# Reading a winged-helix surface, one nanobody mutation at a time

How does a small protein hold on to a surface that is greasy in one place and crowded with charge a few residues away? That is the problem posed by this target, a winged helix-turn-helix transcriptional regulator from Nitrospirota. The binder is a nanobody, a single antibody domain that makes contact mainly through three loops, CDR1 to CDR3. Every structure and every binding outcome described here was computed; nothing was measured in a laboratory.

Target sequence: MLLGRRGTMRRVSLTPQQCAKMLRLIGDNTRFRIVQTLLSREQCVGDLVRIVKTSQPHVSHHLRVLREAGLVQGIREGQRIWYRLAPAVQEHLTGTKGEALDFGCCKISFSRTALVAKS

Starting nanobody: QVQLVESGGGSVQPGESLRLSCQASGRLAKFQLMAWYRQAPGKQRELVARIISAGLTEYGDSAWGRFTISRDNTRNTVYLQMTSLNVEDTAVYYCNGQVLLDSDPGGSAAYWGRGTQVTVSS

Modelled complex:
């Protein structure tokens, strides 16, 4: 399976104004780390709290900001909610290990050491 | 309580352009995702284009290069600019939107417009 290729959907580069909005959304310290953590796989809120090392209310607040922007989606499985990057965001993943988001006008590269939850 | 109302459909000749509008009765900014779908007679409904609140857009193969989705939160409106129309674009075009549920952090509510007809014929 070719990562980042969609047979039925095609991505479009952002304008500079849209990139500025995107940078403001991801440029918060907590939101940056949440997005970084979600690059590799979905996570529940408890795992995000452990990895990001802040309170659950703080993580939940920033997850809602990301969800309202359409960058993150939550999926309920039983009593747990799993969070992942929305498909539209996943279309912009680049790099051999999916370590960057490329919007055309800007590219955000993330450290790989934070992409894997320590277990 | 939230209604999506499409407008701008009509009959045009091949090669012409149309701009579809979808106006939300509530604040458009609450929609994390907006999309246009279409359904031709006897065909399955297909995704034409979608846009998230942050501005990322995606297009189906049939729309790529010819159609542009955009949103204007100040006017509570989502647009589909269609150019170089051909007979295969004849369909009912539907506006779709998703709003996060306050009561269920893992859920969202989907809203659909009633559709607007686009007919391309000589």
């Amino acid at each position: 399976m070719l990562l980042g290729r969609r047979g039925t959907m095609r991505r479009v580069s952002l304008t500079p104004q849209q990139c500025a909005k995107m940078l403001r959304l991801i440029g918060d310290n907590t939101r940056f780390r949440i997005v970084q953590t979600l690059l590799s796989r979905e996570q529940c809120v408890g795992d995000l709290v452990r990895i990001v090392k802040t309170s659950q209310p703080h993580v939940s607040h920033h997850l809602r900001v990301l969800r309202e922007a359409g960058l993150v989606q939550g999926i309920r499985e039983g009593q747990r909610i799993w969070y992942r990057l929305a498909p539209a965001v996943q279309e912009h993943l680049t790099g051999t290990k999916g370590e960057a988001l490329d919007f055309g006008c800007c590219k955000i590269s993330f450290s790989r050491t934070a992409l894997v939850a320590k277990s | 309580q939230v209604q999506l109302v499409e407008s701008g459909g009509g009959s045009v000749q091949p090669g012409e352009s149309l701009r579809l509008s979808c106006q939300a009765s509530g604040r458009l900014a609450k929609f994390q995702l907006m999309a246009w779908y279409r359904q031709a007679p006897g065909k399955q409904r297909e995704l034409v284009a979608r846009i998230i609140s942050a501005g990322l857009t995606e297009y189906g193969d049939s729309a790529w290069g010819r159609f542009t989705i955009s949103r204007d939160n100040t006017r509570n409106t989502v647009y589909l600019q269609m150019t170089s129309l051909n007979v295969e674009d004849t369909a009912v075009y539907y506006c779709n939107g998703q709003v996060l549920l306050d009561s269920d952090p893992g859920g969202s509510a989907a809203y659909w417009g009633r559709g607007t007809q686009v007919t391309v014929s000589s």

Residues are numbered sequentially along each chain, not by an antibody numbering scheme.

In the starting model, the nanobody's CDR2 lay over the target's greasy patch, where L56 touched L14, M22, V89, H92 and F103. Its CDR3 faced a charged stretch: D102 paired with the target's R64, D104 paired with R76, and L100 lay against R67 and E68. Each mutant below is compared with the baseline, meaning the best design up to that point.

## L56I + Y59W

This double mutant ranked worse in the predictions, so the baseline stayed as it was. Both positions are in CDR2. L56 filled the greasy patch, while Y59 touched the target's V12 and shared a backbone-to-backbone hydrogen bond with R10. The model gave no reliable placement for either new side chain. Tryptophan is much bulkier than tyrosine and may have fitted poorly beside V12, but the pair does not show which mutation did the harm.

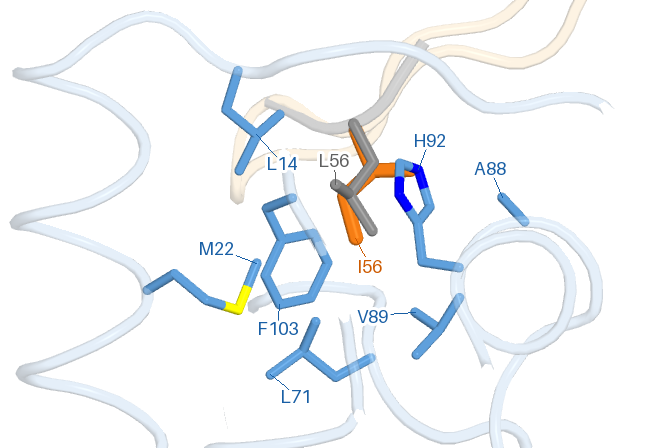
L56I, with the old side chain in gray, the new one in orange and target residues including L14, M22, V89 and F103 in blue. Throughout, dashed lines are the polar contacts of just the one model drawn; a bond that most other predictions lack is treated as absent in the text.

## L56S

The L56S mutant was a far poorer predicted binder, and the baseline was kept. Here only one residue changed, so the effect belongs to it. Leucine had touched five target residues, most of them greasy, and serine could not be placed with confidence. Serine is small and polar, so it probably gave this patch too little greasy surface.

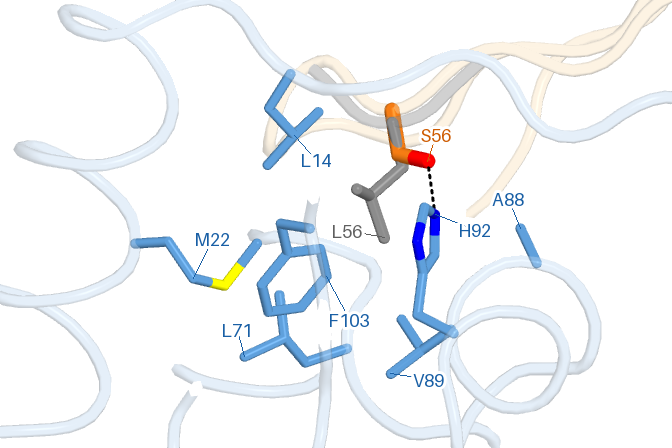
L56S beside the target's L14, M22, V89, H92 and F103.

## R50I + E58W

The modelled interaction got weaker with this pair, which was not carried forward. In CDR2, R50 had only grazed the target's M9, whereas I50 rested on L3. E58 had touched M9 and A88 and sat near the like-charged E91. W58 kept M9 and A88, added R10, R11 and H92, and formed a hydrogen bond to H92. On paper that is a richer interface, so the contacts do not explain the poorer result.

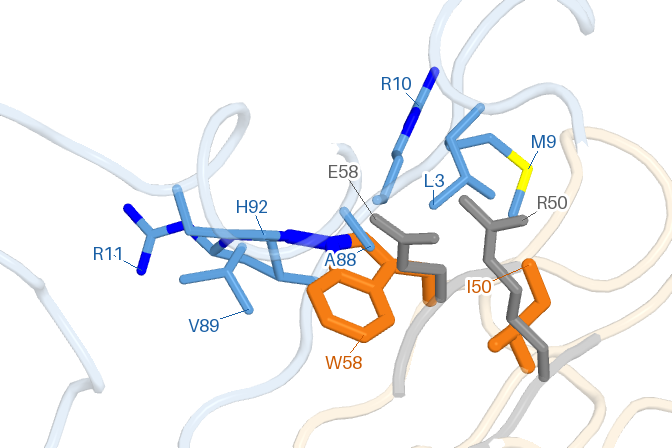
R50I and E58W near the target's L3, M9, R10, R11 and H92.

## I52S + D102E

This mutant was expected to be a weaker binder, and the baseline did not change. I52, in CDR2, lay against the target's G70; D102, in CDR3, formed a salt bridge with R64. Neither replacement had a dependable position in the model. Glutamate keeps aspartate's charge but is longer, while serine gives up isoleucine's greasy surface. That second loss is a plausible cause, though the two mutations were not separated.

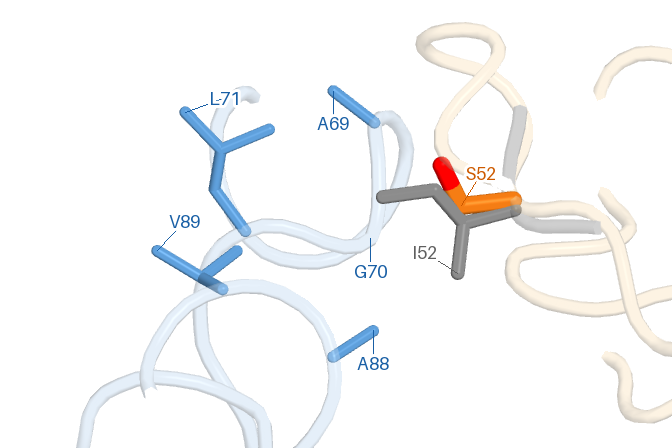
I52S beside the target's A69, G70 and L71.

## I52M

On its own, I52M also ranked worse in the predictions, leaving the baseline in place. Methionine is greasy, as isoleucine is, so polarity cannot be the objection here. Its side chain is longer and unbranched, and it may have suited the space by G70 less well than the compact original. The model did not place M52 clearly enough to test that idea.

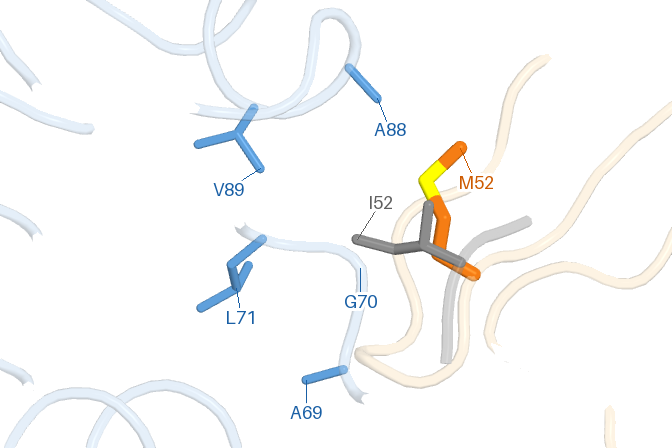
I52M beside the target's A69, G70 and L71.

## S53R

The S53R mutant was a better predicted binder and became the new baseline. S53, in CDR2, had touched the target's A69 and made a hydrogen bond to K21 through its own backbone. R53 still lay on A69, but the bond to K21 was no longer seen. The contacts alone therefore do not account for the gain. One likely contribution is charge, since arginine is positive and the target's negative E68 is right beside A69.

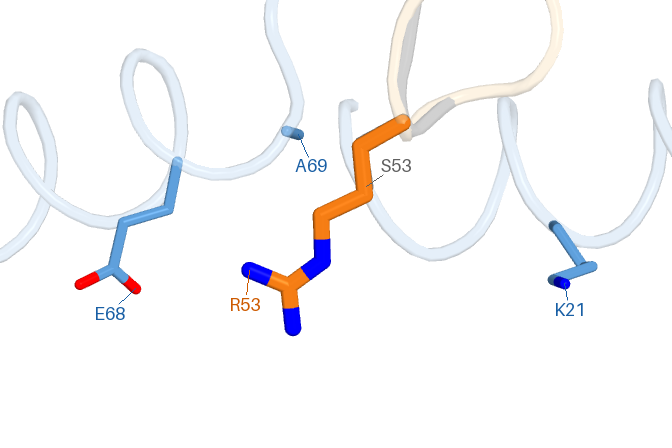
S53R near the target's K21, E68 and A69.

## Q32K + I52T

Against the S53R baseline, this pair ranked far worse in the predictions and was dropped. Q32, in CDR1, and I52, in CDR2, both rested on the target's G70. Neither new side chain was placed reliably. Threonine is branched like isoleucine but carries a polar group, which may have cost useful greasy contact. Q32K brought in a positive charge at the same time, so the blame cannot be divided.

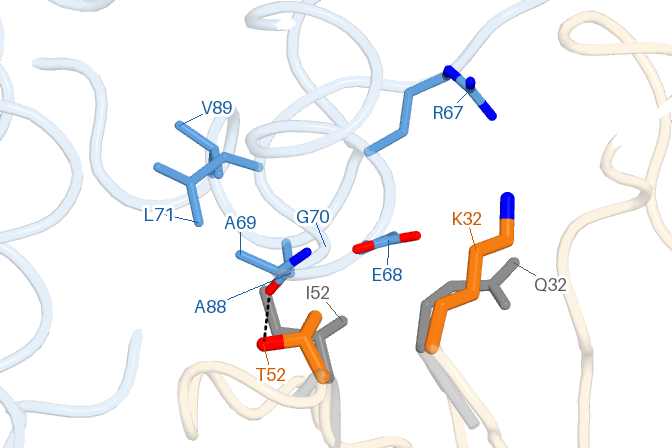
Q32K and I52T near the target's R67, E68, A69 and G70.

## G55Q + E58Q

This CDR2 pair was a much poorer predicted binder, and the baseline held. G55 only grazed the target's L14 and Q18, and E58 touched M9 and A88. The model offered no trustworthy position for either glutamine. Glycine has no side chain, so G55Q added bulk close to the target, which may have been hard to accommodate. E58Q also removed a negative charge, and its share of the loss is unknown.

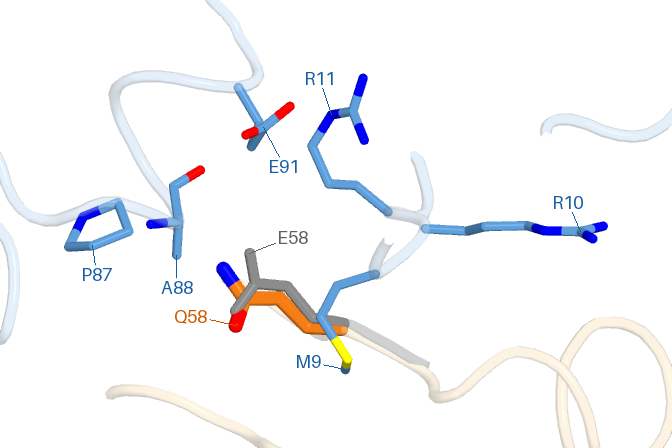
E58Q laid onto the earlier design's pose, near the target's M9, R10, A88 and E91.

## L56R + Y59R

With two arginines in CDR2, the modelled interaction became far weaker, and the baseline was retained. L56 had been covering M22, A88, V89 and F103, among others, while Y59 touched V12 and bonded to R10 backbone to backbone. Neither arginine could be placed confidently. A charged side chain is a poor match for a greasy patch, which probably counted against L56R, although Y59R changed alongside it.

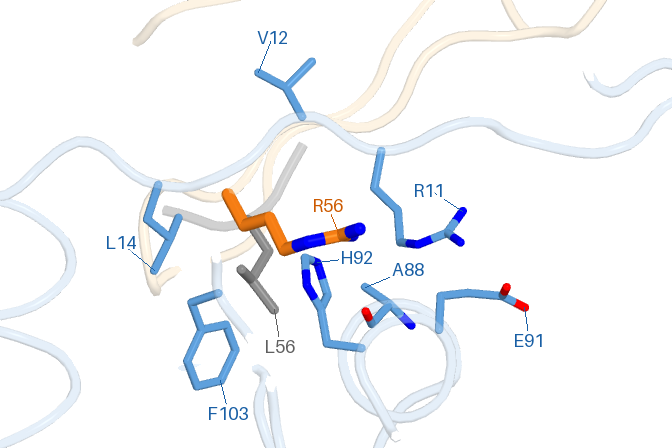
L56R laid onto the earlier design's pose, near the target's L14, A88, H92 and F103.

## I52V + G106L

This mutant ranked better in the predictions and became the new baseline. V52, in CDR2, kept the contact with G70. In CDR3, G106 had only grazed the target's G74 and I81, whereas L106 lay against G74, I75, R76 and I81. The backbone of L101 also gained a hydrogen bond to R64. In exchange, L47 and E58 lost M9, and Y59 lost its backbone bond with R10. Leucine's new greasy contact with I75 and I81 is a reasonable explanation, but the mutations were made together.

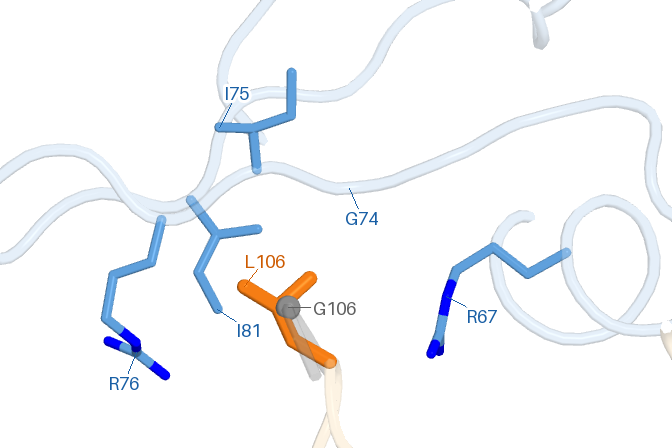
G106L beside the target's R67, G74, I75, R76 and I81.

## L56A + L106F

The pair was expected to be a far weaker binder, so the baseline was left alone. It changed both greasy anchors, L56 in CDR2 and L106 in CDR3, and neither new side chain settled into a clear position. Alanine is greasy but small, and probably covered too little of the patch around M22 and V89. Whether phenylalanine at 106 hurt as well cannot be told from this pair.

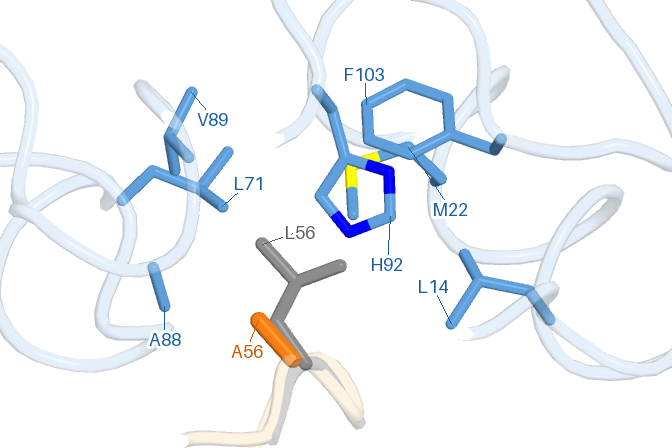
L56A laid onto the earlier design's pose, near the target's L14, M22, V89 and F103.

## L100E

As a single mutation in CDR3, L100E was a far poorer predicted binder and was not adopted. L100 had rested on the target's R67 and E68. E100 formed a salt bridge with R67 but also put its negative charge near E68, which is negative too. Elsewhere, D102 lost its salt bridge with R64, L101 its backbone bond to R64, and P105 its contact with I81. L47, E58 and Y59 regained earlier contacts. One new charge pair apparently did not make up for the disturbance around R64.

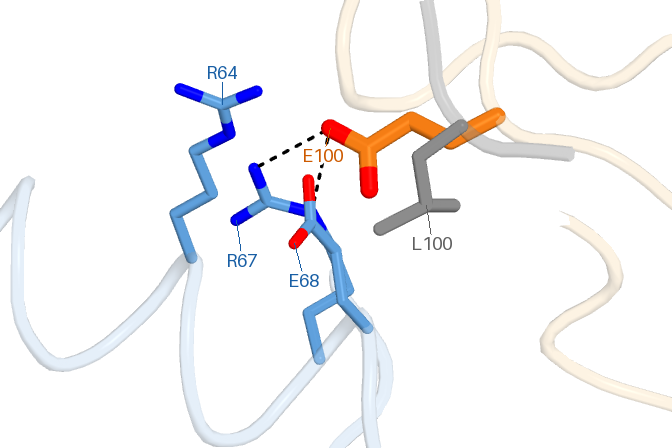
L100E beside the target's R64, R67 and E68.

## L100N

The modelled interaction was also much weaker with L100N, and the baseline stood. Asparagine is close to leucine in size but polar and uncharged, so there was no like-charge clash with E68 to blame. The simplest inference is that this spot by R67 and E68 benefits from a greasy side chain. N100 had no confident placement, so its contacts add no detail.

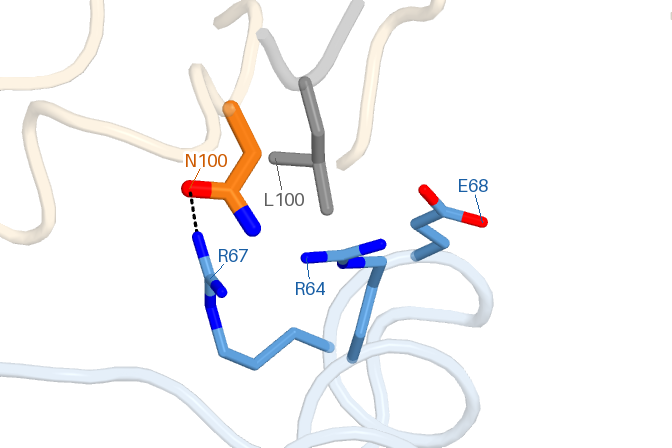
L100N beside the target's R64, R67 and E68.

## R53K + L56I

This CDR2 pair came out about level with the baseline in predicted binding, and it was not carried forward. K53 touched E68 and A69, just as R53 had. I56 kept M22, A88, V89 and F103 but lost L14 and H92. Both swaps were conservative, one positive charge for another and one greasy side chain for another, which fits the small effect. Opposing effects that cancelled out remain possible.

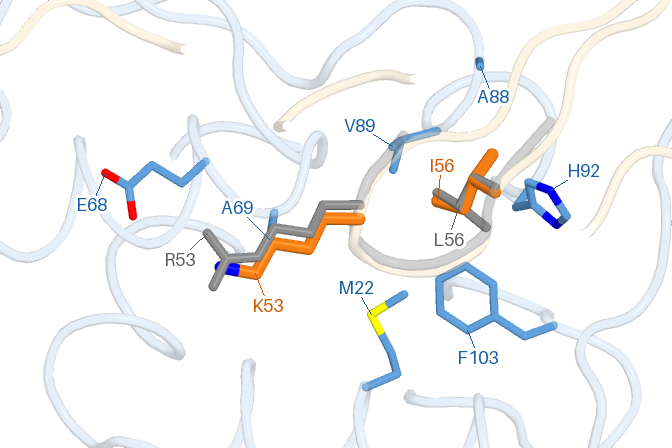
R53K and L56I near the target's M22, E68, A69, V89 and F103.

## L56V + Y59F

This CDR2 mutant was a better predicted binder and became the new baseline. V56 touched only A88 and V89, fewer residues than leucine had reached, and F59 still just grazed V12, now with R10. E58 was no longer close to E91, but the previous mutant had shown the same change without any gain. The contacts therefore do not explain the improvement. Both replacements were greasy, in keeping with the surroundings, and their separate effects are unknown.

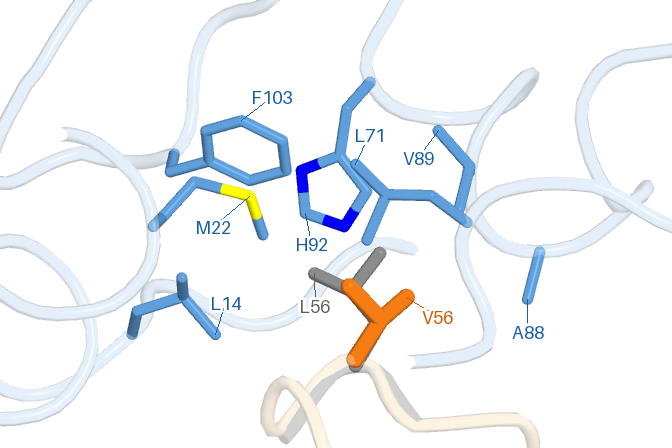
L56V near the target's L14, M22, A88, V89 and F103.

## P105E + L106G

The predictions ranked this CDR3 pair far worse, and the baseline was kept. P105 had touched I81 and hydrogen-bonded to R67 through its backbone, while L106 covered G74, I75, R76 and I81. Neither replacement was modelled with confidence. Glycine removed leucine's entire side chain, so lost greasy contact is a likely factor, with P105E as a possible second one.

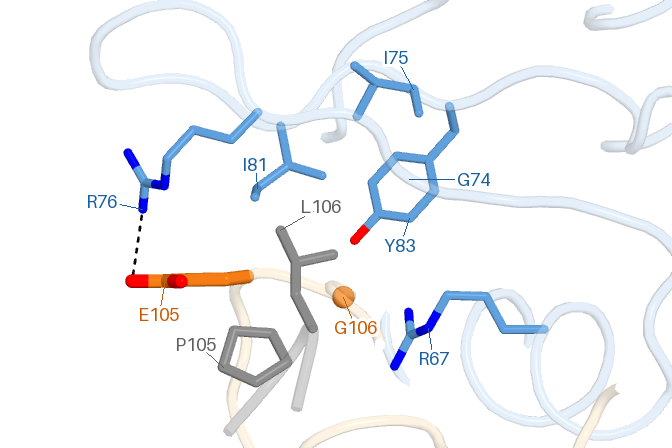
P105E and L106G near the target's R67, I75, R76 and I81.

## G55L + G107W

This mutant was expected to bind far more weakly, and the baseline did not move. Both glycines had only light contact with the target: G55, in CDR2, with L14 and Q18, and G107, in CDR3, with R67. The new side chains were not placed reliably. Each swap put a large group where there had been none, and crowding is a fair guess at the cause.

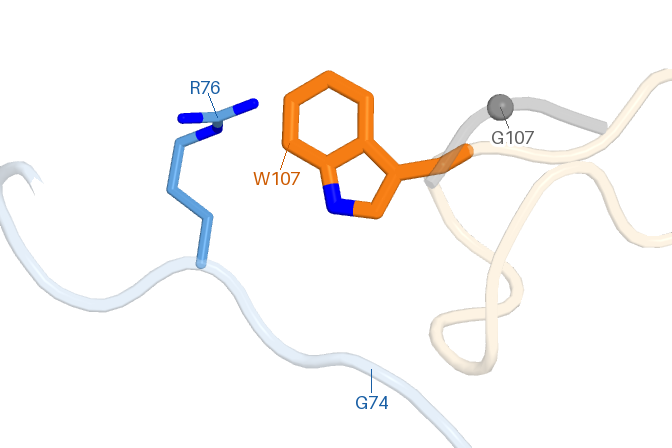
G107W laid onto the earlier design's pose, near the target's G74 and R76.

## A54I + P105F

This pair was a far poorer predicted binder, so the baseline remained. In CDR2, I54 kept its backbone-to-backbone bond with A69 and reached K21, M22 and L25 as well. In CDR3, F105 only grazed R67, R76 and I81, and the backbone bond to R67 was gone. D102 also lost its salt bridge with R64, though S103 now touched that residue. Losing these polar links may have outweighed the added greasy contact.

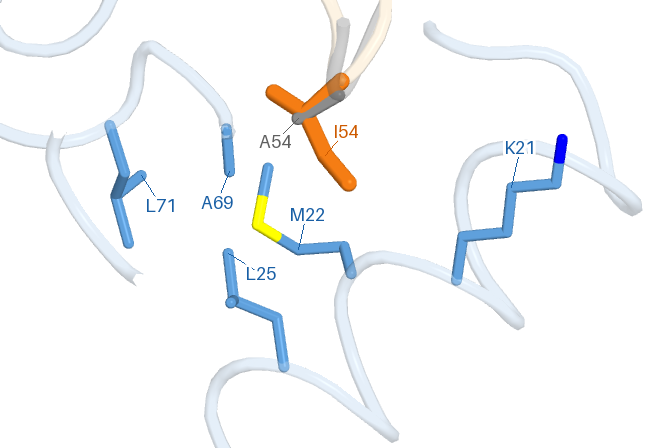
A54I near the target's K21, M22, L25, A69 and L71.

## The best design

The best design was the L56V + Y59F mutant, which also carried S53R, I52V and G106L. It ranked far better than the starting nanobody in the predictions, with moderate confidence in its modelled interface. There, R53 formed a salt bridge with the target's E68.

Best nanobody: QVQLVESGGGSVQPGESLRLSCQASGRLAKFQLMAWYRQAPGKQRELVARIVRAGVTEFGDSAWGRFTISRDNTRNTVYLQMTSLNVEDTAVYYCNGQVLLDSDPLGSAAYWGRGTQVTVSS

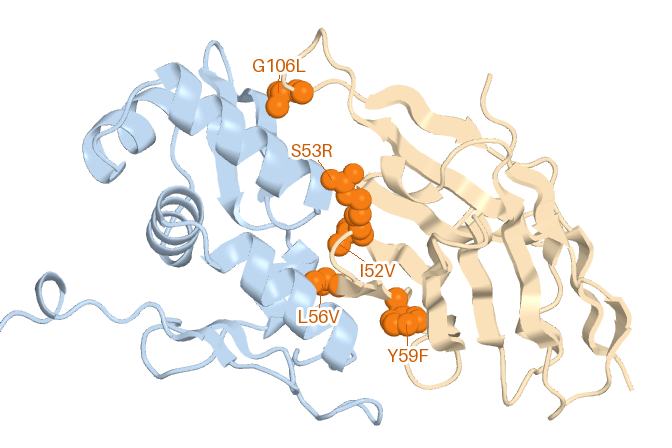
The whole complex, with the target in pale blue, the binder in pale orange and the side chains that differ from the start as orange spheres.

## What this target wants from a binder

The predictions favor a greasy side chain at position 56, facing the target's A88 and V89. Valine was in a winning pair and isoleucine in a level one, while serine alone failed badly. Arginine and alanine failed too, but only in pairs. Position 100, by R67 and E68, favors leucine: glutamate and asparagine each failed there alone.

At 52, beside G70, a compact, branched, greasy side chain looks best. Methionine alone did worse, and serine and threonine appeared only in losing pairs. Position 53 favors a positive charge near E68, with arginine supported directly and lysine only within a level pair. Leucine at 106 probably helps by covering I75 and I81, though it was never tested by itself.

The models also favor keeping D102 paired with R64 and the backbone of P105 bonded to R67, since both links were missing in losing mutants. The main things to avoid are polar or charged groups at 56 and 100 and, more tentatively, bulky side chains in place of G55 and G107.